Side-chain substitutions in an antibody Fv against an S4 RNA-binding domain

The target is the S4 RNA-binding domain of tyrosine--tRNA ligase 1 from Enterococcus faecalis.

Target sequence: KNIVDWLVDTEIEPSKRQAREDVSGGAISINGDRVTDLDFAVDPTQHFDGKFVVVRKGKKNYFLAKV

Starting Fv, with VH and VL each numbered sequentially: VH: EVQLVESGGGLVQPGGSLRLSCAASGFTLDDELMNWVRQAPGKGLEWVGEIIKIGTLVTTHYAESVKGRFTISRDDSKNSLYLQMNSLKTEDTAVYYCARDGVRIGPYRLSYNEDSPWGQGTTVTVSS VL: DIVMTQTPLSLSVTPGQPASISCKSSQSLVDPIGINELNWVLQKPGQSPQRLIYEASNRDSGVPDRFSGSGSGTDFTLKISRVEAEDVGVYYCMQDVSPSTFGQGTKLEIK

Predicted complex (target, then binder):
Amino acid sequence: KNIVDWLVDTEIEPSKRQAREDVSGGAISINGDRVTDLDFAVDPTQHFDGKFVVVRKGKKNYFLAKV
Amino acid sequence: EVQLVESGGGLVQPGGSLRLSCAASGFTLDDELMNWVRQAPGKGLEWVGEIIKIGTLVTTHYAESVKGRFTISRDDSKNSLYLQMNSLKTEDTAVYYCARDGVRIGPYRLSYNEDSPWGQGTTVTVSS
Amino acid sequence: DIVMTQTPLSLSVTPGQPASISCKSSQSLVDPIGINELNWVLQKPGQSPQRLIYEASNRDSGVPDRFSGSGSGTDFTLKISRVEAEDVGVYYCMQDVSPSTFGQGTKLEIK
């Protein structure tokens, strides 16, 4: 599932438009790695700790997303 | 009471190294954003860098002026964070503070906002 | 880097009178969830800094209600409704939306 759809499905982003803006603007990190590629595929089986994906949205906002 | 205490400052020659410590009490460093901020004599405040730990994920960021020379780390068993300063320059002369900034972990944790302690500072002098 | 510009850089106030400090940023301080990440920090003479205001308008615990913060986006203001002698020091604005930067500071003195 691509990052835009996943961010909306997990309710971390309110809309696909906002998700695209935040990703392309460099505001989104997945498990500590910044993601700017709108076609990035989120794979919950890779590099996840404790069955959670740690999503950073901007500098100070963190979300723990279950796989 | 919540408290931060810095130590490890001193006099060092250019090119030398120092390691600063920041001991926290009254709270744990887990799920916190911690800053190092410095103040050159007679000057304003300058952010140096930050460290946060969420679960097992640890992230650091640095001011461009110190990137590659300074490293922030933490030791949970001592409830402390450290600033390793290498390749020191005269421009690094300052009082160094650690401070709690905090993070939001949404949607269920919003407790960071009402207490932001700073330590008393430790002085680093880089001079021949 | 987001540049933070404070005005005035020095302010001399008669006790009991109001004071106002402006802080302007080179970029918006609205973060991805809609929060203005602007802090006000006071450093009293001989002391370490202390945060007064976070998220542009929220007072830290123990900060007197004569301090108020306002503004959004790129324009922010700290107001002291009635300056007291204990308010002397240097006031900094600080952005927290990206790697933090501080304004130059505003020195408040009693006239």

All structures and changes in binding described here come from computation, and none has been measured.

The first trial makes the substitution VH I105V in CDR-H3, where the isoleucine only grazes the target's Tyr62. Computed binding goes down. The variant cannot be placed reliably on the target, and so faint an original contact does not explain the cost of one methyl group.

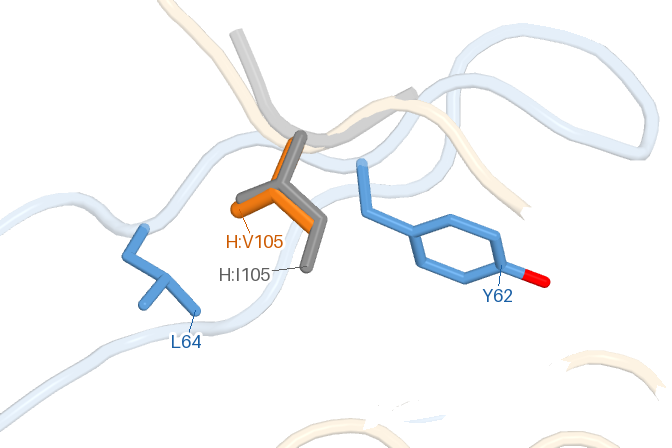
VH I105V near target Tyr62 and Leu64, with the old side chain gray, the new one orange and target residues blue. Only one of the repeated predictions is pictured each time, with dashes for its possible hydrogen bonds; the discussion ignores those that don't recur across predictions.

VH E50W replaces a CDR-H2 glutamate that forms a salt bridge with target Lys59. The result is a large predicted loss. No dependable bound structure emerges, but tryptophan probably leaves the lysine short of a countercharge and may also crowd it.

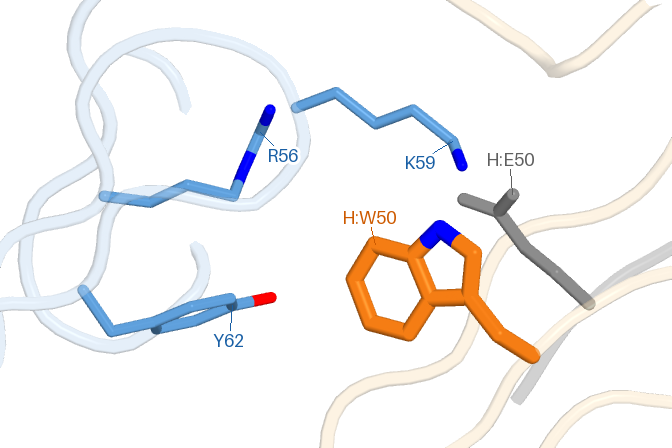
VH E50W with target Arg56, Lys59 and Tyr62.

In the same loop, VH Gly55 has no persistent contact with the target, and G55L gives it a side chain. Computed binding goes up. The leucine rests against target Phe48 and Phe52, and covering these aromatic rings apparently outweighs the packing lost between VH Tyr112 and target Lys60. The variant becomes the parent sequence, the basis for further substitution and comparison.

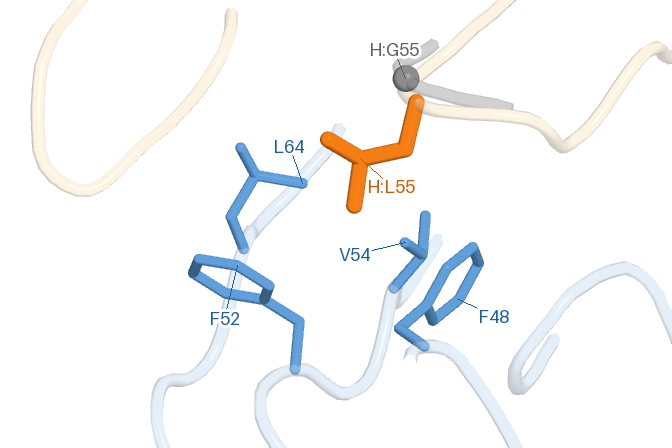
VH G55L with target Phe48, Phe52, Val54 and Leu64.

VH L55P exchanges that leucine, with its contacts to the two phenylalanines, for proline. Computed binding falls steeply, and the leucine is kept. The variant's placement is uncertain; proline has less reach and restricts the backbone, and either could be responsible.

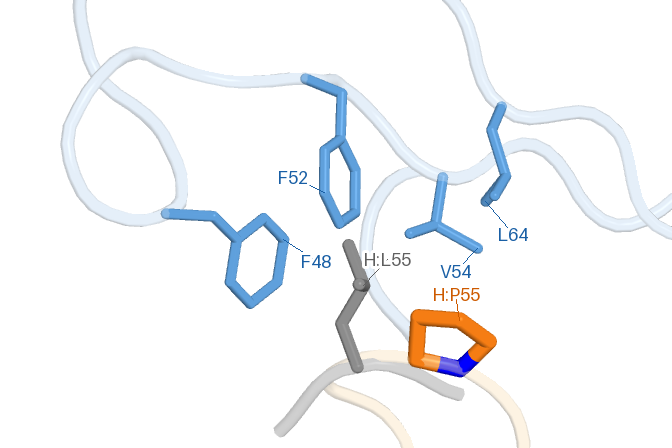
VH L55P with target Phe48, Phe52, Val54 and Leu64.

VH I52K puts a charge where a CDR-H2 isoleucine lies against target Tyr62. A predicted loss follows. The lysine still meets the ring, but VH Ile105 loses a contact with target Leu64 that it makes in the parent sequence. A flexible, charged chain may support this nonpolar region less well than a branched hydrocarbon.

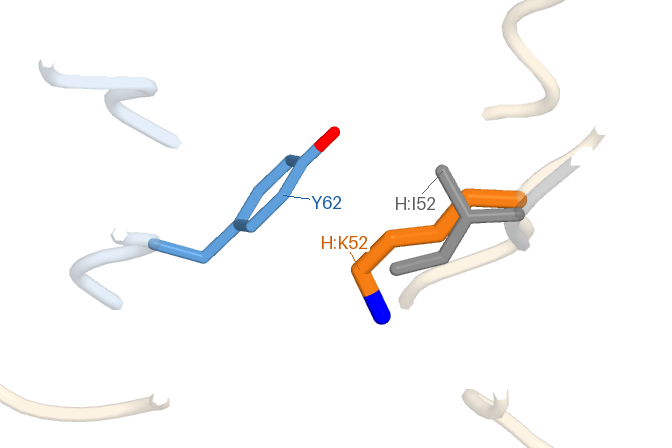
VH I52K beside target Tyr62.

In CDR-H3, VH Val103 touches both Lys60 and Tyr62 of the target. Enlarging it by V103Y lowers computed binding. The new tyrosine retains only the Tyr62 contact, and VH Ile105 again parts from target Leu64, suggesting that the ring fits the valine's space poorly and shifts the loop.

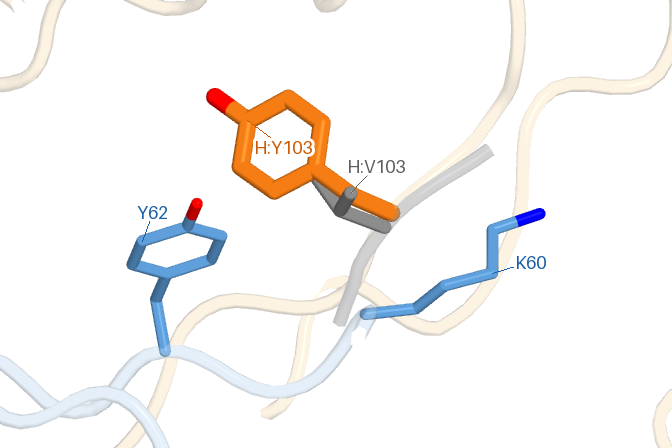
VH V103Y with target Lys60 and Tyr62.

VH L57A shortens a CDR-H2 leucine that spans target Asn31, Gly32, Phe48 and Val54. The predicted loss is large. Alanine only brushes Asn31 and Gly32, and VH Leu55 comes away from target Phe52. VH Thr56 gains a contact with target Phe48 and VH Tyr112 a hydrogen bond to target Lys60, but these seem a poor exchange for the surface that leucine covers.

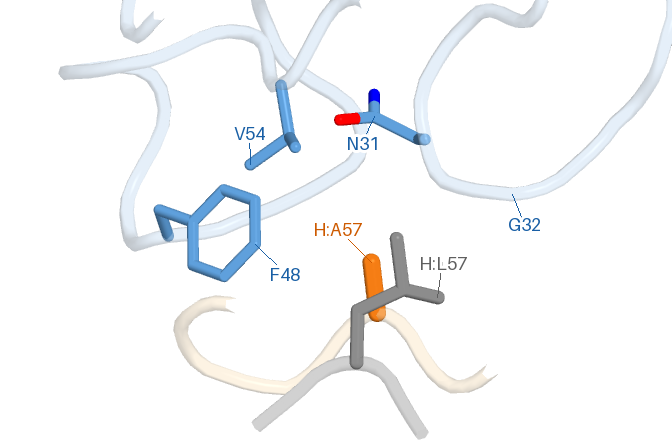
VH L57A with target Asn31, Gly32, Phe48 and Val54.

VH L57S places a small polar residue at the same site, in place of the leucine and its broad contact. Computed binding drops sharply here too. No reliable complex is obtained, but the two variants together point to a need for nonpolar bulk.

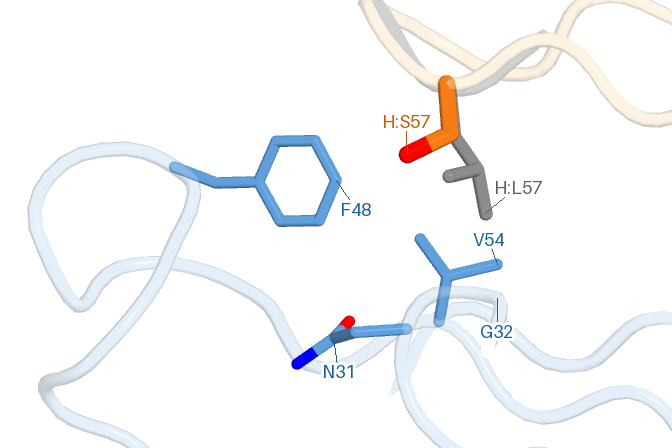
VH L57S, superimposed on the pose of the parent sequence, with target Asn31, Gly32, Phe48 and Val54.

VL P32K alters a CDR-L1 proline that sits against target Lys57 and Gly58. The trial gives a predicted loss. The lysine contacts target Asp22, Ala27 and Lys57 and forms a salt bridge with Asp22, while neighbouring VL Ile33 loses its contact with Lys57. The new ion pair is perhaps worth less than the loop shape that proline maintains.

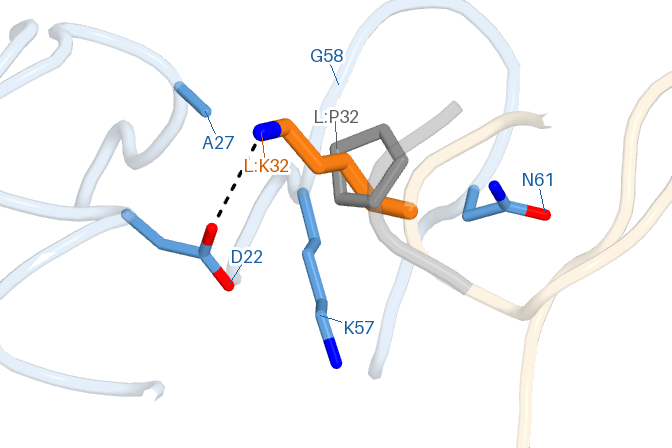
VL P32K with target Asp22, Ala27, Lys57, Gly58 and Asn61.

VH V103P returns to the valine that meets target Lys60 and Tyr62. Computed binding goes far down. Proline keeps the Tyr62 contact alone, and VH Ile105 separates from target Leu64. Because the next residue, VH Arg104, pairs its backbone with the target's, a constraint on the main chain may be especially costly here.

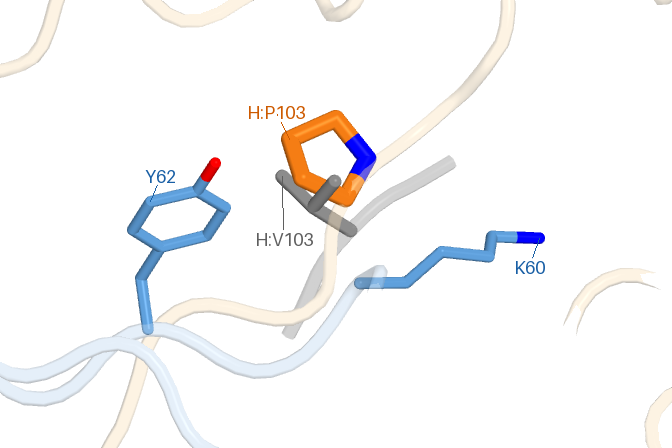
VH V103P with target Lys60 and Tyr62.

VH Arg104 itself makes main-chain hydrogen bonds with target Lys60 and Tyr62, and also hydrogen-bonds to Asn61. The substitution R104T brings a large predicted loss. Threonine preserves the backbone pairing but not the bond to Asn61, which suggests that the long side chain contributes in its own right, despite carrying a positive charge near target lysines.

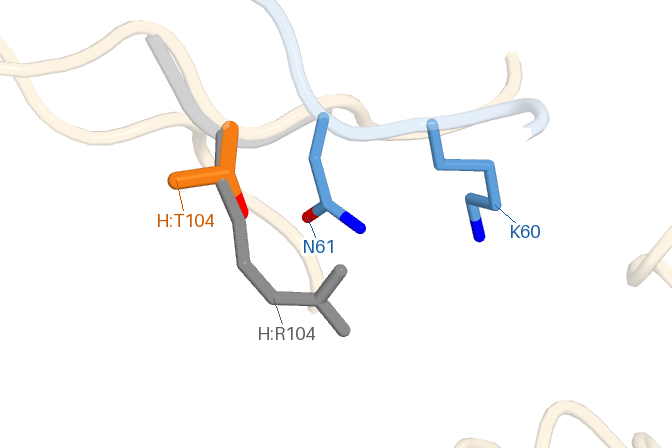
VH R104T with target Lys60 and Asn61.

VH V103E introduces an acid in place of the valine lying against target Lys60 and Tyr62. Computed binding declines greatly. The glutamate makes only glancing contact with Lys60 and no salt bridge. Although VH Leu33 now reaches that lysine, VH Arg104 loses its bond to target Asn61 and VH Ile105 its contact with target Leu64. Taken with tyrosine and proline, the result suggests a site fitted to valine's compact, nonpolar shape.

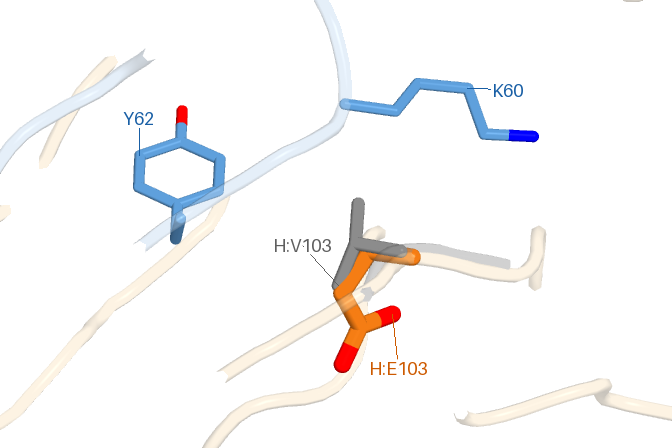
VH V103E with target Lys60 and Tyr62.

VL D96G removes a CDR-L3 aspartate that forms salt bridges with both Lys59 and Lys60 of the target. This is a predicted loss. Glycine scarcely reaches either lysine, and new contacts from VH Leu33 to target Lys60 and from VH Ile54 to target Leu64 apparently cannot replace the charge pairing.

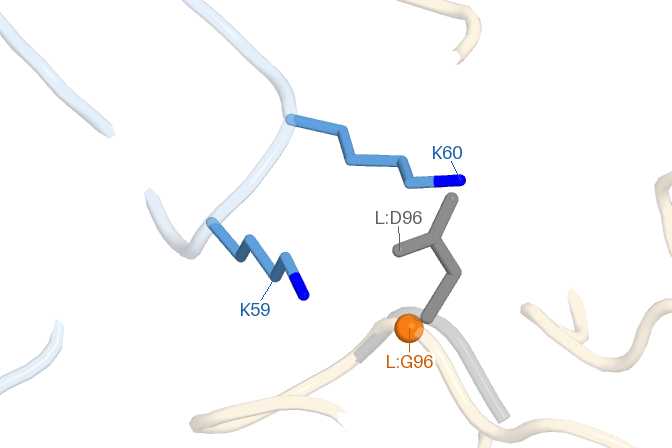
VL D96G with target Lys59 and Lys60.

VL I33E introduces an acid in place of a CDR-L1 isoleucine lying against target Lys57 and Asn61. Computed binding rises, and the substitution joins the parent sequence. Glutamate keeps both contacts and adds a salt bridge to Lys57. Its methylene groups probably take over the packing while its carboxylate meets the charge, a combination that glutamate does not achieve at VH position 103.

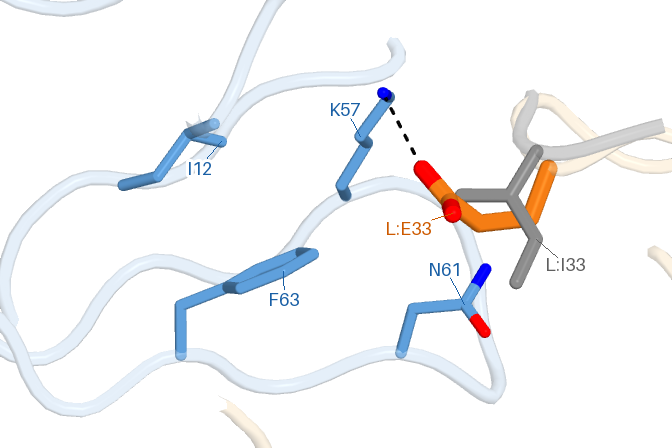
VL I33E with target Ile12, Lys57, Asn61 and Phe63.

VH Gly106, in CDR-H3, forms main-chain hydrogen bonds with target Tyr62 and Leu64. With G106W there is a predicted gain, and this substitution is also carried forward. Tryptophan keeps those bonds and lies against target Phe63, while VH Ile105 gains packing with target Tyr62 and VH Tyr112 with target Lys60. The likely benefit is an aromatic contact added to intact backbone pairing.

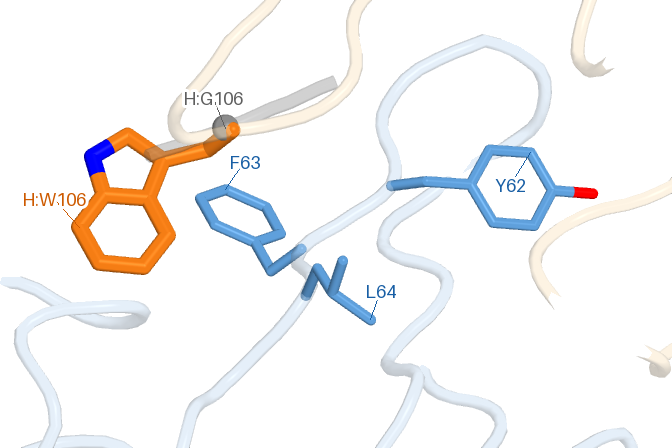
VH G106W with target Tyr62, Phe63 and Leu64.

VH Y112D replaces the CDR-H3 tyrosine that now leans on target Lys60. Computed binding is essentially unchanged, so the parent sequence retains tyrosine. Aspartate trades the packing for a salt bridge, which may add little because that lysine already has several acidic partners.

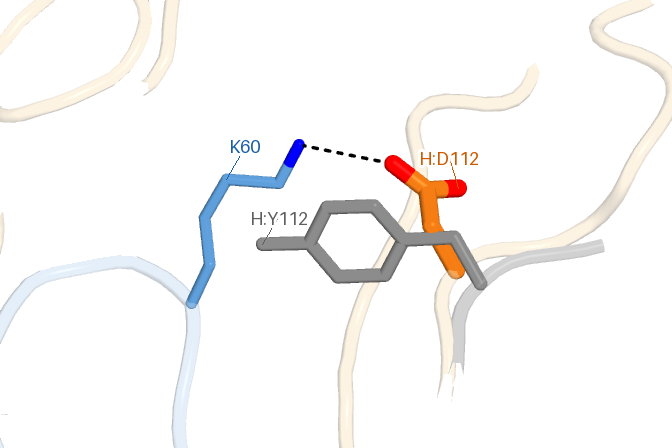
VH Y112D beside target Lys60.

VL V97W enlarges a CDR-L3 valine in marginal contact with target Lys59. Computed binding goes down. The tryptophan merely skims target Gly58 and Lys59, and the backbone hydrogen bond from VL Ser98 to that lysine disappears. The ring seems to disturb the loop without finding a surface to cover.

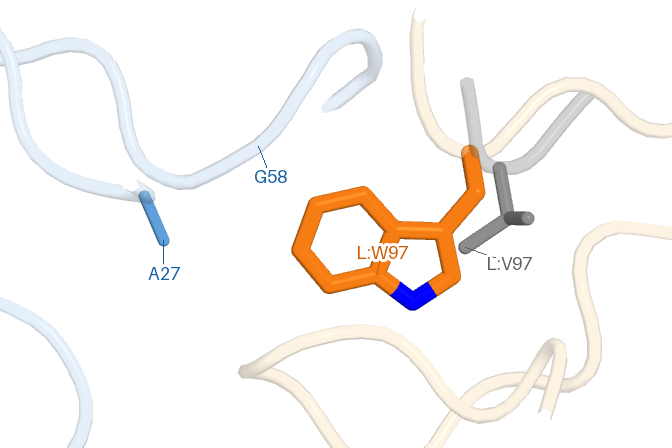
VL V97W with target Ala27 and Gly58.

The best design combines VH G55L, VH G106W and VL I33E. It shows a large predicted gain over the starting Fv, and its interface is modelled with confidence.

Final sequence: VH: EVQLVESGGGLVQPGGSLRLSCAASGFTLDDELMNWVRQAPGKGLEWVGEIIKILTLVTTHYAESVKGRFTISRDDSKNSLYLQMNSLKTEDTAVYYCARDGVRIWPYRLSYNEDSPWGQGTTVTVSS VL: DIVMTQTPLSLSVTPGQPASISCKSSQSLVDPEGINELNWVLQKPGQSPQRLIYEASNRDSGVPDRFSGSGSGTDFTLKISRVEAEDVGVYYCMQDVSPSTFGQGTKLEIK

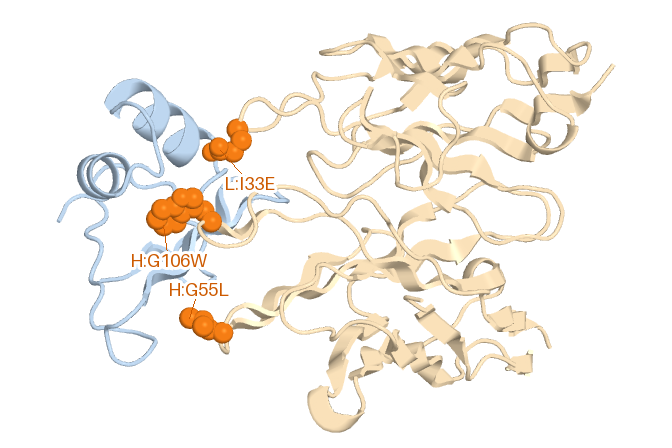
The whole final complex, with the target pale blue, the Fv pale orange and the side chains from VH G55L, VH G106W and VL I33E as orange spheres.

Against this target, the predictions favor a binder that follows the stretch from Lys57 to Leu64 and meets its lysines with acids. VL Glu33 pairs with target Lys57, VH Glu50 and VL Asp96 with Lys59, and VH Asp101, VL Glu37 and VL Asp96 with Lys60. CDR-H3 pairs its backbone with the target's through VH positions 104 and 106, where the preferred side chains are an arginine that reaches target Asn61 and a tryptophan that covers target Phe63.

They also favor nonpolar side chains of suitable size: leucines at VH 55 and 57 over the target patch of Phe48, Phe52 and Val54, and VH Ile52 and Val103 beside target Tyr62. They disfavor shrinking VH Leu57 or Ile105, removing the acids at VH 50 or VL 96, placing proline at VH 55 or 103, and adding large rings at VH 103 or VL 97. A new salt bridge alone is no assurance of a predicted gain: in these trials it accompanies one only where the existing packing is preserved.